The target was a GIY-YIG domain-containing protein from Planctomycetota, possibly one domain of a larger chain. The site on it comprised a helical face and the neighboring loops, and the binder was a nanobody (VHH).

Target sequence: MSRRTRRLHHRIYVVELDPAVRRERRFIRQNRYTKPGQTCLYVGSTGLDPLIRYANHLRGHKGCPLVRRHAIRLRPDLFADFPAMTWADAVATEEAWAKELREAGYAVYQH

Starting nanobody: QVQLQESGGGLVQPGGSLRLSCAASGTLLSSSTVGWYRQAPGKERELVASILSSGHTIYAESVEGRFTISRDNVKNTLYLQMNSLKPEDTAMYYCRDFRSDSWGQGTQVTVSS

Modelled complex:
């Protein structure tokens, strides 16, 4: 069977994090040169609806403990226009988007 | 102040090609995710293609294999090469810079026999 039908199940999402996240060791390892006052974000990708994935983070179900402890809200303004995509495209987009957000002045954590 | 100016639209027969351009000022397209959207009469605006600052590209399923997005960082210009055009590609095409949430005024593409 050819791969003519692509699986477009994955989406990028972004969560705003409370500035207290800057005290987390895992956050510090990715953000050694952050400035005070920077908005802190988590960037991820998921095969689920982003709202469902976000809820899973908050209740500790296969989520990131850093997000559970520090999440403020989803930021649809920073991700909603990305289409559903393949897993491979989502991995590449997540990496590239996190870099762009850092260059835009955000302190970004990735899983 | 970010300004985006589209050009290159027109009337073309099915199977034909067009190349759209979006000249940018007030921002560096190389530092942003930028993309092309289209809106046909009576339909919602949809993403056609985007290119991230890394160079990674994303295409709507309906255009993959036929359209190619690219960026010229020296000219600060975004392109959409549109091949094998179909009547359903008829729409107003818009350039968008995601970082500033800026849009151009649009360029019309009409594919008709």
């Amino acid at each position: 069977m050819s791969r003519r039908t692509r699986r477009l199940h994955h989406r990028i999402y972004v969560v705003e994090l409370d500035p207290a996240v800057r005290r987390e060791r895992r956050f510090i390892r990715q953000n050694r040169y952050t400035k005070p006052g920077q908005t802190c974000l988590y960037v991820g990708s998921t095969g689920l609806d982003p709202l469902i994935r976000y809820a899973n983070h908050l209740r500790g179900h296969k989520g990131c403990p850093l997000v559970r402890r520090h999440a403020i809200r989803l930021r649809p303004d920073l991700f909603a226009d990305f289409p559903a995509m393949t897993w491979a495209d989502a991995v590449a987009t997540e990496e590239a988007w996190a870099k762009e957000l850092r260059e835009a002045g955000y302190a970004v954590y990735q899983h | 102040q970010v300004q985006l100016q589209e050009s290159g639209g027109g009337l073309v027969q099915p199977g034909g090609s067009l190349r759209l351009s979006c000249a940018a000022s007030g921002t560096l397209l190389s530092s942003s995710t930028v993309g092309w959207y289209r809106q046909a009469p009576g339909k919602e605006r949809e993403l056609v293609a985007s290119i991230l600052s890394s160079g990674h590209t994303i295409y709507a399923e309906s255009v993959e294999g036929r359209f190619t997005i690219s960026r010229d960082n020296v000219k600060n210009t975004l392109y959409l090469q549109m091949n094998s055009l179909k009547p359903e590609d008829t729409a107003m095409y818009y350039c968008r810079d995601f970082r500033s949430d800026s849009w151009g005024q649009g360029t019309q593409v009409t594919v008709s026999s």

Every structure, gain, loss and neutral result described here was computed rather than measured. Residues are numbered sequentially along each chain, not by an antibody scheme.

In the starting model, binder Thr33 (CDR1) and Ser53 (CDR2) hydrogen-bonded to target Glu100. Also in CDR2, Leu52 and His56 lay against the target helix, and Ile58 reached the preceding loop. In CDR3, Arg96 formed a salt bridge with target Asp81, and Phe98 met target Trp97. Each step changed the parent, meaning the best nanobody so far.

The first step, S32N in CDR1, left the modelled interface about as it was. Serine and asparagine, both small and polar, only grazed target Glu100, and the parent was retained.

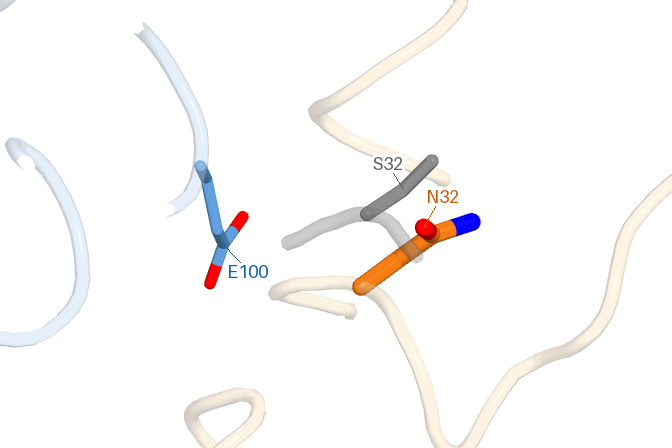
S32N beside target Glu100, with the old side chain gray, the new one orange and target residues blue. The close-ups each come from a single predicted structure, whose polar contacts are dashed; some don't hold up in repeat predictions, and the text doesn't count them.

I58F in CDR2 was neutral in the calculation and was not kept. The ring exchanged target Phe82 for Asp89 while still covering Pro83, Met85 and Thr93. Binder framework residues Leu47 and Glu61 lost their contacts, so the extra bulk brought no net benefit.

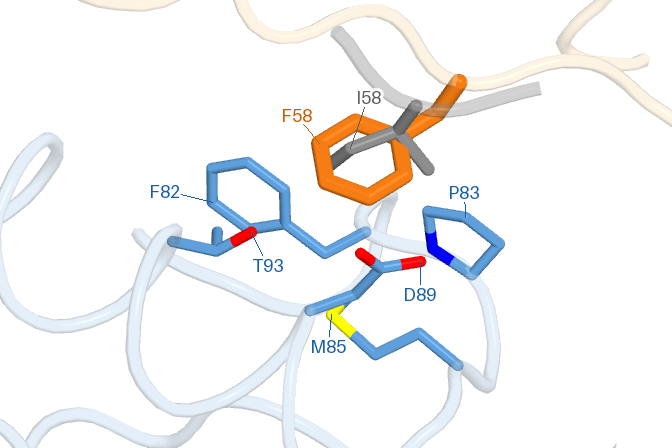
I58F with target Phe82, Pro83, Met85, Asp89 and Thr93.

With S32Y, the modelled interface improved greatly, and this variant became the parent. Tyrosine, like serine, only brushed target Glu100, although binder Arg99 gained contact with target Trp97. The local contacts did not explain so large a gain.

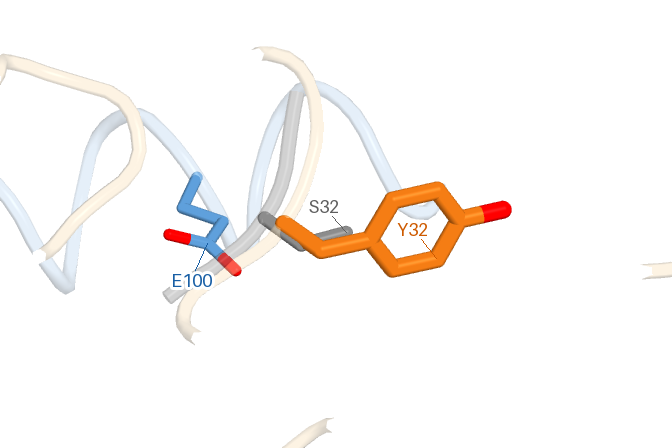
S32Y beside target Glu100.

S53G in CDR2 was expected to hurt and was discarded. Serine had hydrogen-bonded to target Glu100 through both backbone and side chain, whereas glycine made no lasting contact. Its flexibility may have loosened this part of the loop.

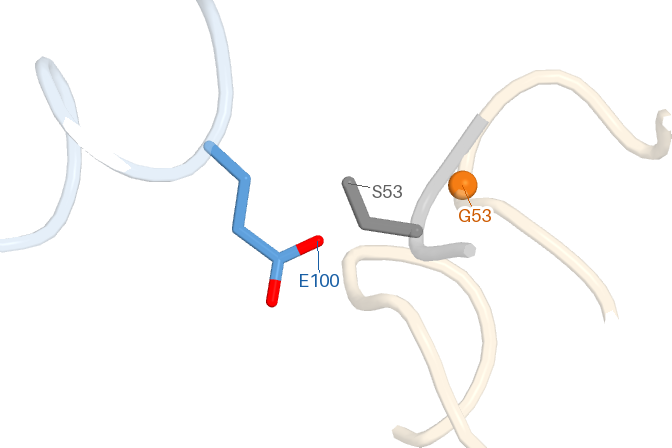
S53G beside target Glu100.

R96I in CDR3 was strongly disfavored by the calculation. Isoleucine could not replace the salt bridge to target Asp81, and the variant had no reliable placement on the target, suggesting that the charge pair anchored the binder.

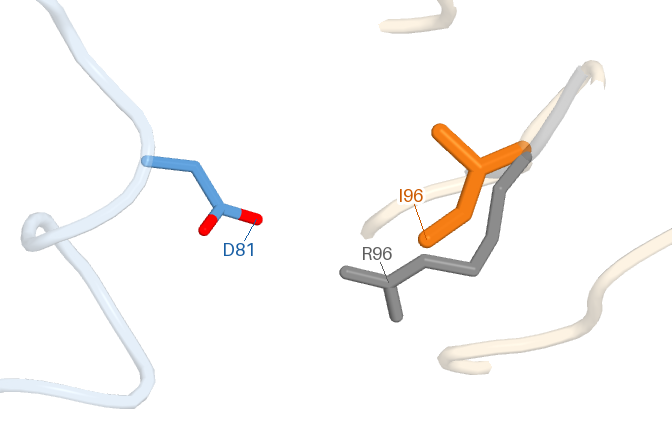
R96I near target Asp81, with the variant superimposed on the parent's pose.

When H56L and R96S were made together, the modelled interface deteriorated. Binder Leu56 still touched target Ala92 and Thr93, but lacked histidine's contact with Asp89 and its hydrogen bond to Thr93. Binder Ser96 made no salt bridge, and Arg99 left target Trp97. Either change could have been responsible.

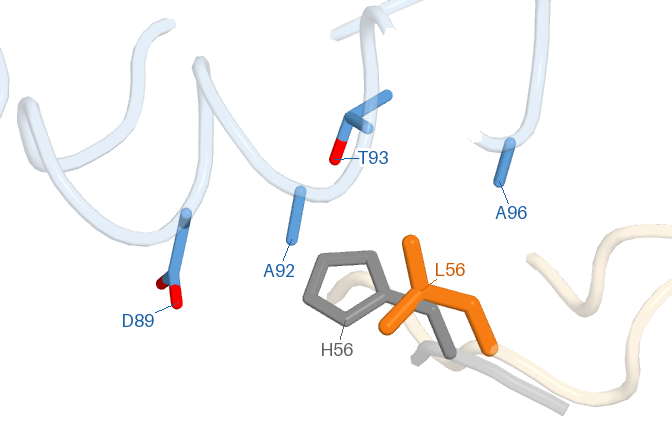
H56L with target Asp89, Ala92, Thr93 and Ala96.

I58L was favored by the calculation and carried forward. Leucine preserved the contacts with target Phe82, Pro83 and Met85 and reached Asp89 in place of Thr93. Moving the side-chain branch outward may have fitted this largely nonpolar patch better.

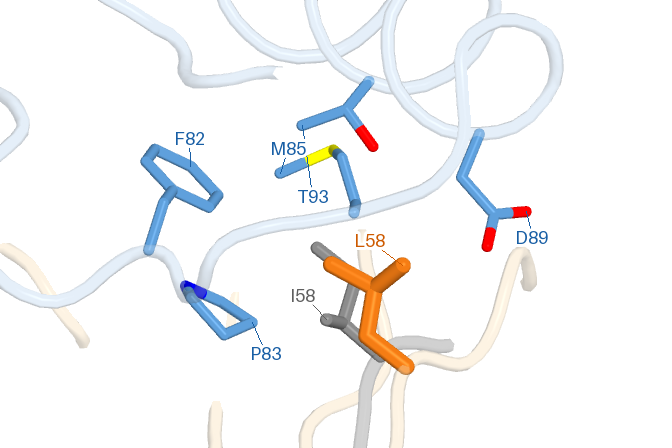
I58L with target Phe82, Pro83, Met85, Asp89 and Thr93.

The next step combined L52F and S53A in CDR2, and the modelled interface improved greatly, giving a new parent. Leucine had touched only target Thr93 and Ala96, while phenylalanine also reached Phe82, Trp97 and Glu100, plausibly because a broad ring suited those aromatic neighbors. Binder Ser53 had by now only glancing contacts, whereas Ala53 rested against target Glu100 and hydrogen-bonded to it through the backbone. Binder Tyr32 also settled onto target Trp97, Glu100 and Ala104, although binder Thr33, His56 and Phe98 gave up contacts. The credit could not be divided between the two changes.

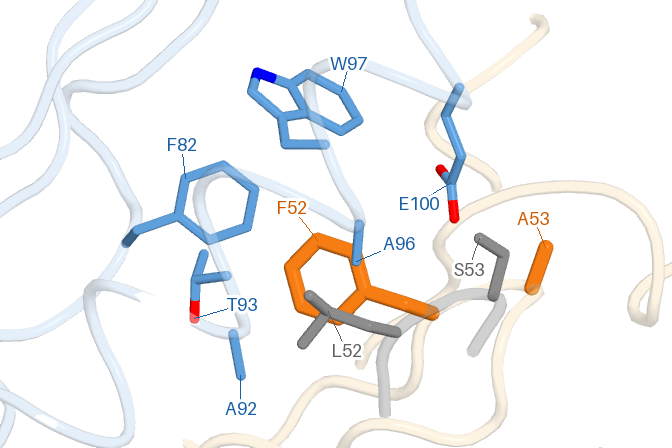
L52F and S53A with target Phe82, Ala92, Thr93, Ala96, Trp97 and Glu100.

R99T in CDR3 was expected to hurt badly. Arginine had only skimmed target Glu103, and threonine made no steady contact. The damage may have been indirect, since binder Tyr32 lost its seat on the helix while binder Phe98 came against target Trp97.

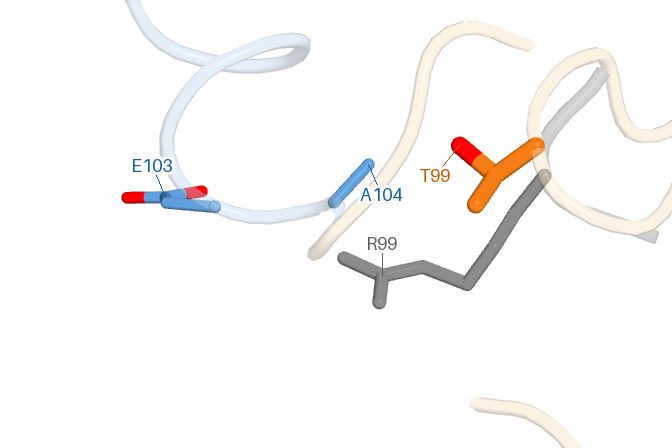
R99T near target Glu103 and Ala104.

With R96K, the modelled interface deteriorated sharply. Lysine kept the positive charge but did not bridge to target Asp81, and binder Tyr32 lost its packing despite new contacts elsewhere. Arginine's longer reach and forked hydrogen-bonding group probably mattered as well as its charge.

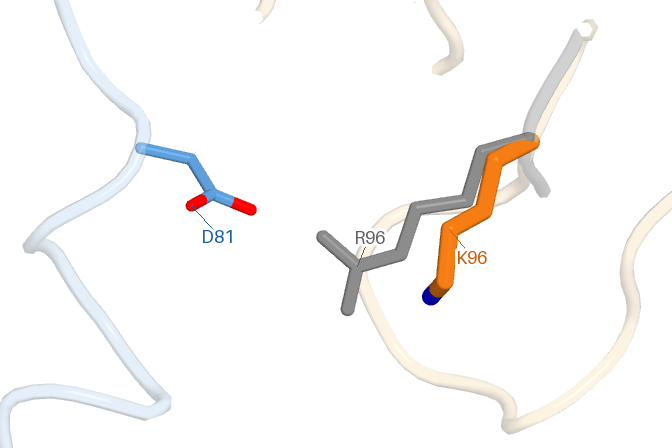
R96K near target Asp81.

The calculation strongly disfavored L58G. In this parent, leucine covered target Pro83, Met85, Asp89 and Thr93, and with glycine the complex could not be modelled confidently. A substantial side chain seemed necessary where the target's loop met its helix.

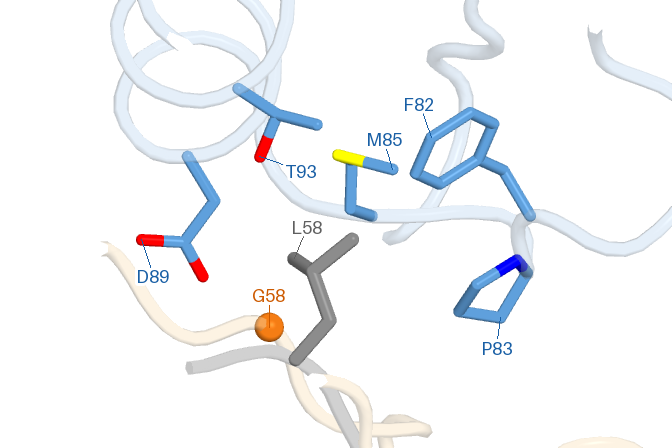
L58G with target Phe82, Pro83, Met85, Asp89 and Thr93.

Y32V paired with F52R was expected to hurt severely, and no dependable binding arrangement emerged. The changes removed both rings that had touched target Trp97 and put a charge at a largely nonpolar patch, though their separate costs were unknown.

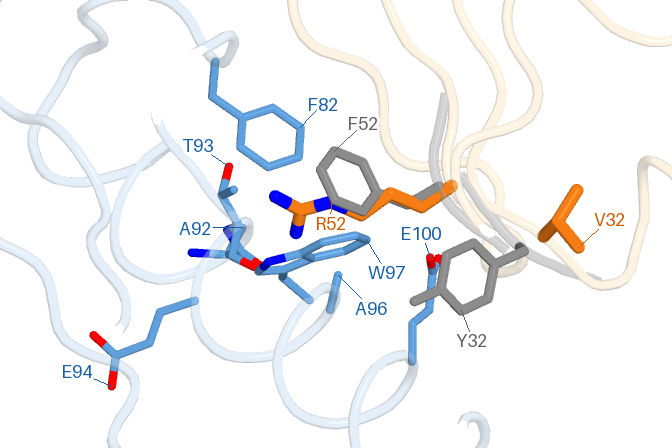
Y32V and F52R superimposed on the parent's pose, with target residues including Phe82, Ala96, Trp97 and Glu100.

Y32I together with F52M was disfavored by the calculation. Methionine kept phenylalanine's contacts except target Glu100, but isoleucine only grazed that residue and no longer covered target Trp97 or Ala104. Among other shifts, binder Ala53 lost its backbone hydrogen bond. Nonpolar character alone apparently did not replace the pair of rings.

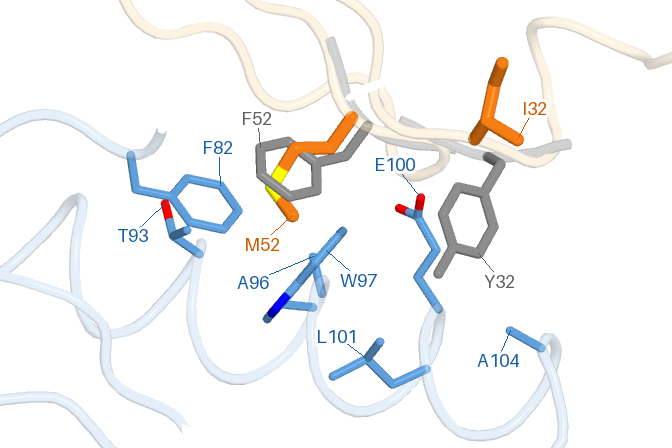
Y32I and F52M with target residues including Phe82, Trp97, Glu100 and Ala104.

After H56F, the modelled interface deteriorated greatly, and the binder's placement became uncertain. Histidine had lain against target Asp89, Ala92 and Thr93, hydrogen-bonding to the last. Phenylalanine offered a ring without polar atoms, probably a poor match beside a carboxylate and a hydroxyl.

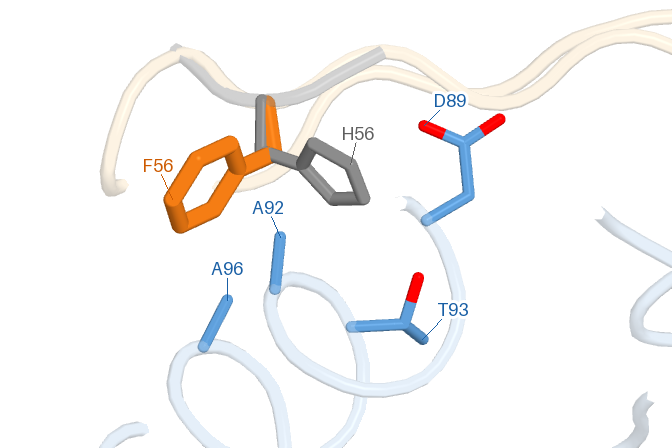
H56F superimposed on the parent's pose, with target Asp89, Ala92, Thr93 and Ala96.

Y32D, combined with S54A in CDR2, was strongly disfavored by the calculation. Aspartate lost tyrosine's packing on the helix and brought a negative charge near target Glu100. Binder position 54 made only marginal contact before and after, so Y32D was the likelier cause, although it was not tested alone.

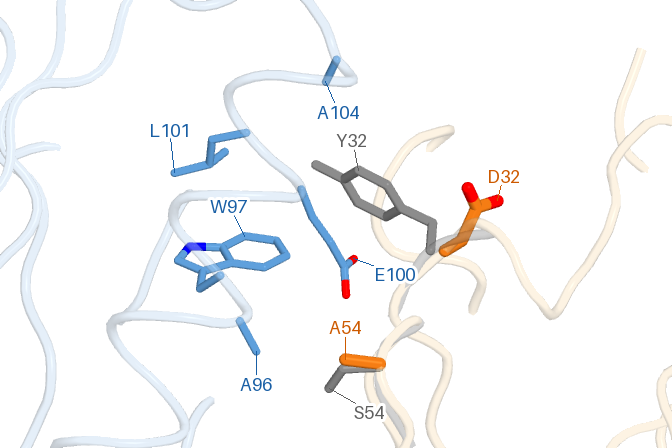
Y32D and S54A with target Ala96, Trp97, Glu100, Leu101 and Ala104.

Together, Y32T and H56R were expected to hurt greatly. Binder Arg56 gained a salt bridge to target Asp89 but lacked the hydrogen bond to Thr93, while binder Thr32 scarcely reached the helix. The new charge pair evidently did not offset the losses.

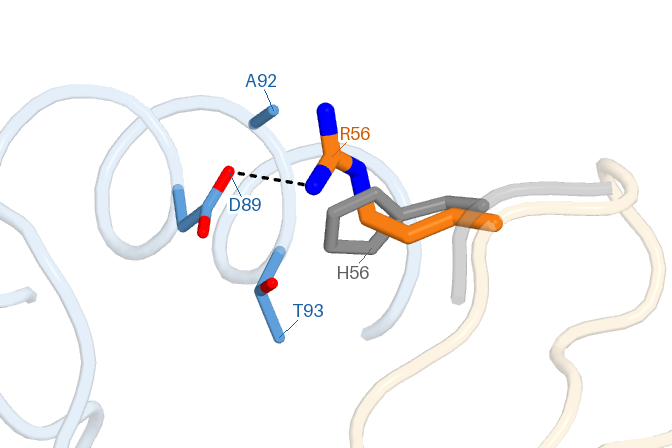
H56R with target Asp89, Ala92 and Thr93.

The reversal L58I made little difference to the calculation, so leucine stayed. Isoleucine kept target Pro83 and Met85 and exchanged Asp89 and Thr93 for Phe82, while binder His56 gained a hydrogen bond to the backbone of target Thr93. Leucine's earlier advantage may have depended on the surrounding residues.

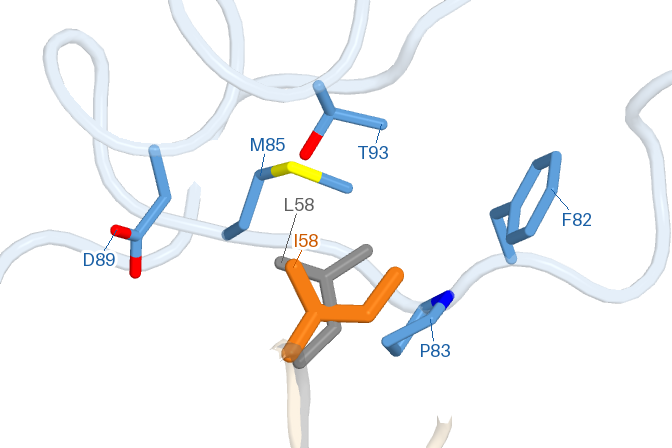
L58I with target Phe82, Pro83, Met85, Asp89 and Thr93.

The best design carried S32Y, L52F, S53A and I58L. The calculation strongly favored it over the starting nanobody, and its interface was predicted with confidence.

Final nanobody: QVQLQESGGGLVQPGGSLRLSCAASGTLLSSYTVGWYRQAPGKERELVASIFASGHTLYAESVEGRFTISRDNVKNTLYLQMNSLKPEDTAMYYCRDFRSDSWGQGTQVTVSS

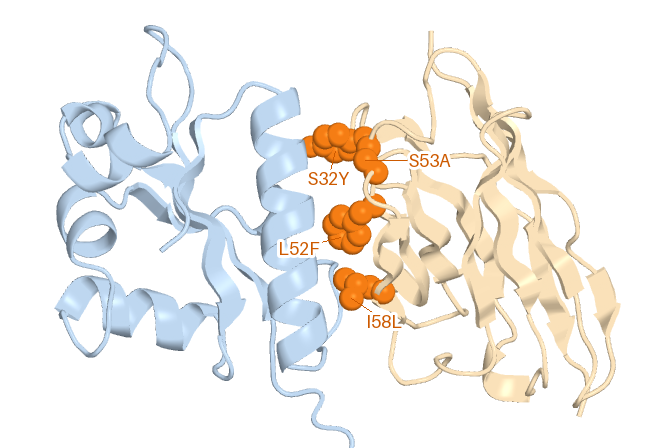
The final complex, with the target pale blue, the binder pale orange and the side chains that differ from the start as orange spheres.

Against this target, the predictions favored aromatic residues at binder positions 32 and 52, with tyrosine and phenylalanine both meeting target Trp97 and Glu100. They also favored a sizeable nonpolar residue, leucine or isoleucine, at binder position 58 over target Pro83 and Met85. The preferred polar partners were binder Arg96 for target Asp81, binder His56 for target Thr93, and binder Thr33 and the Ala53 backbone for target Glu100. Binder Arg99 was worth keeping despite its faint direct contact. The predictions argued against glycine at binder positions 53 or 58, phenylalanine at 56, combinations that removed the rings at 32 or 52, and replacing Arg96, even with lysine.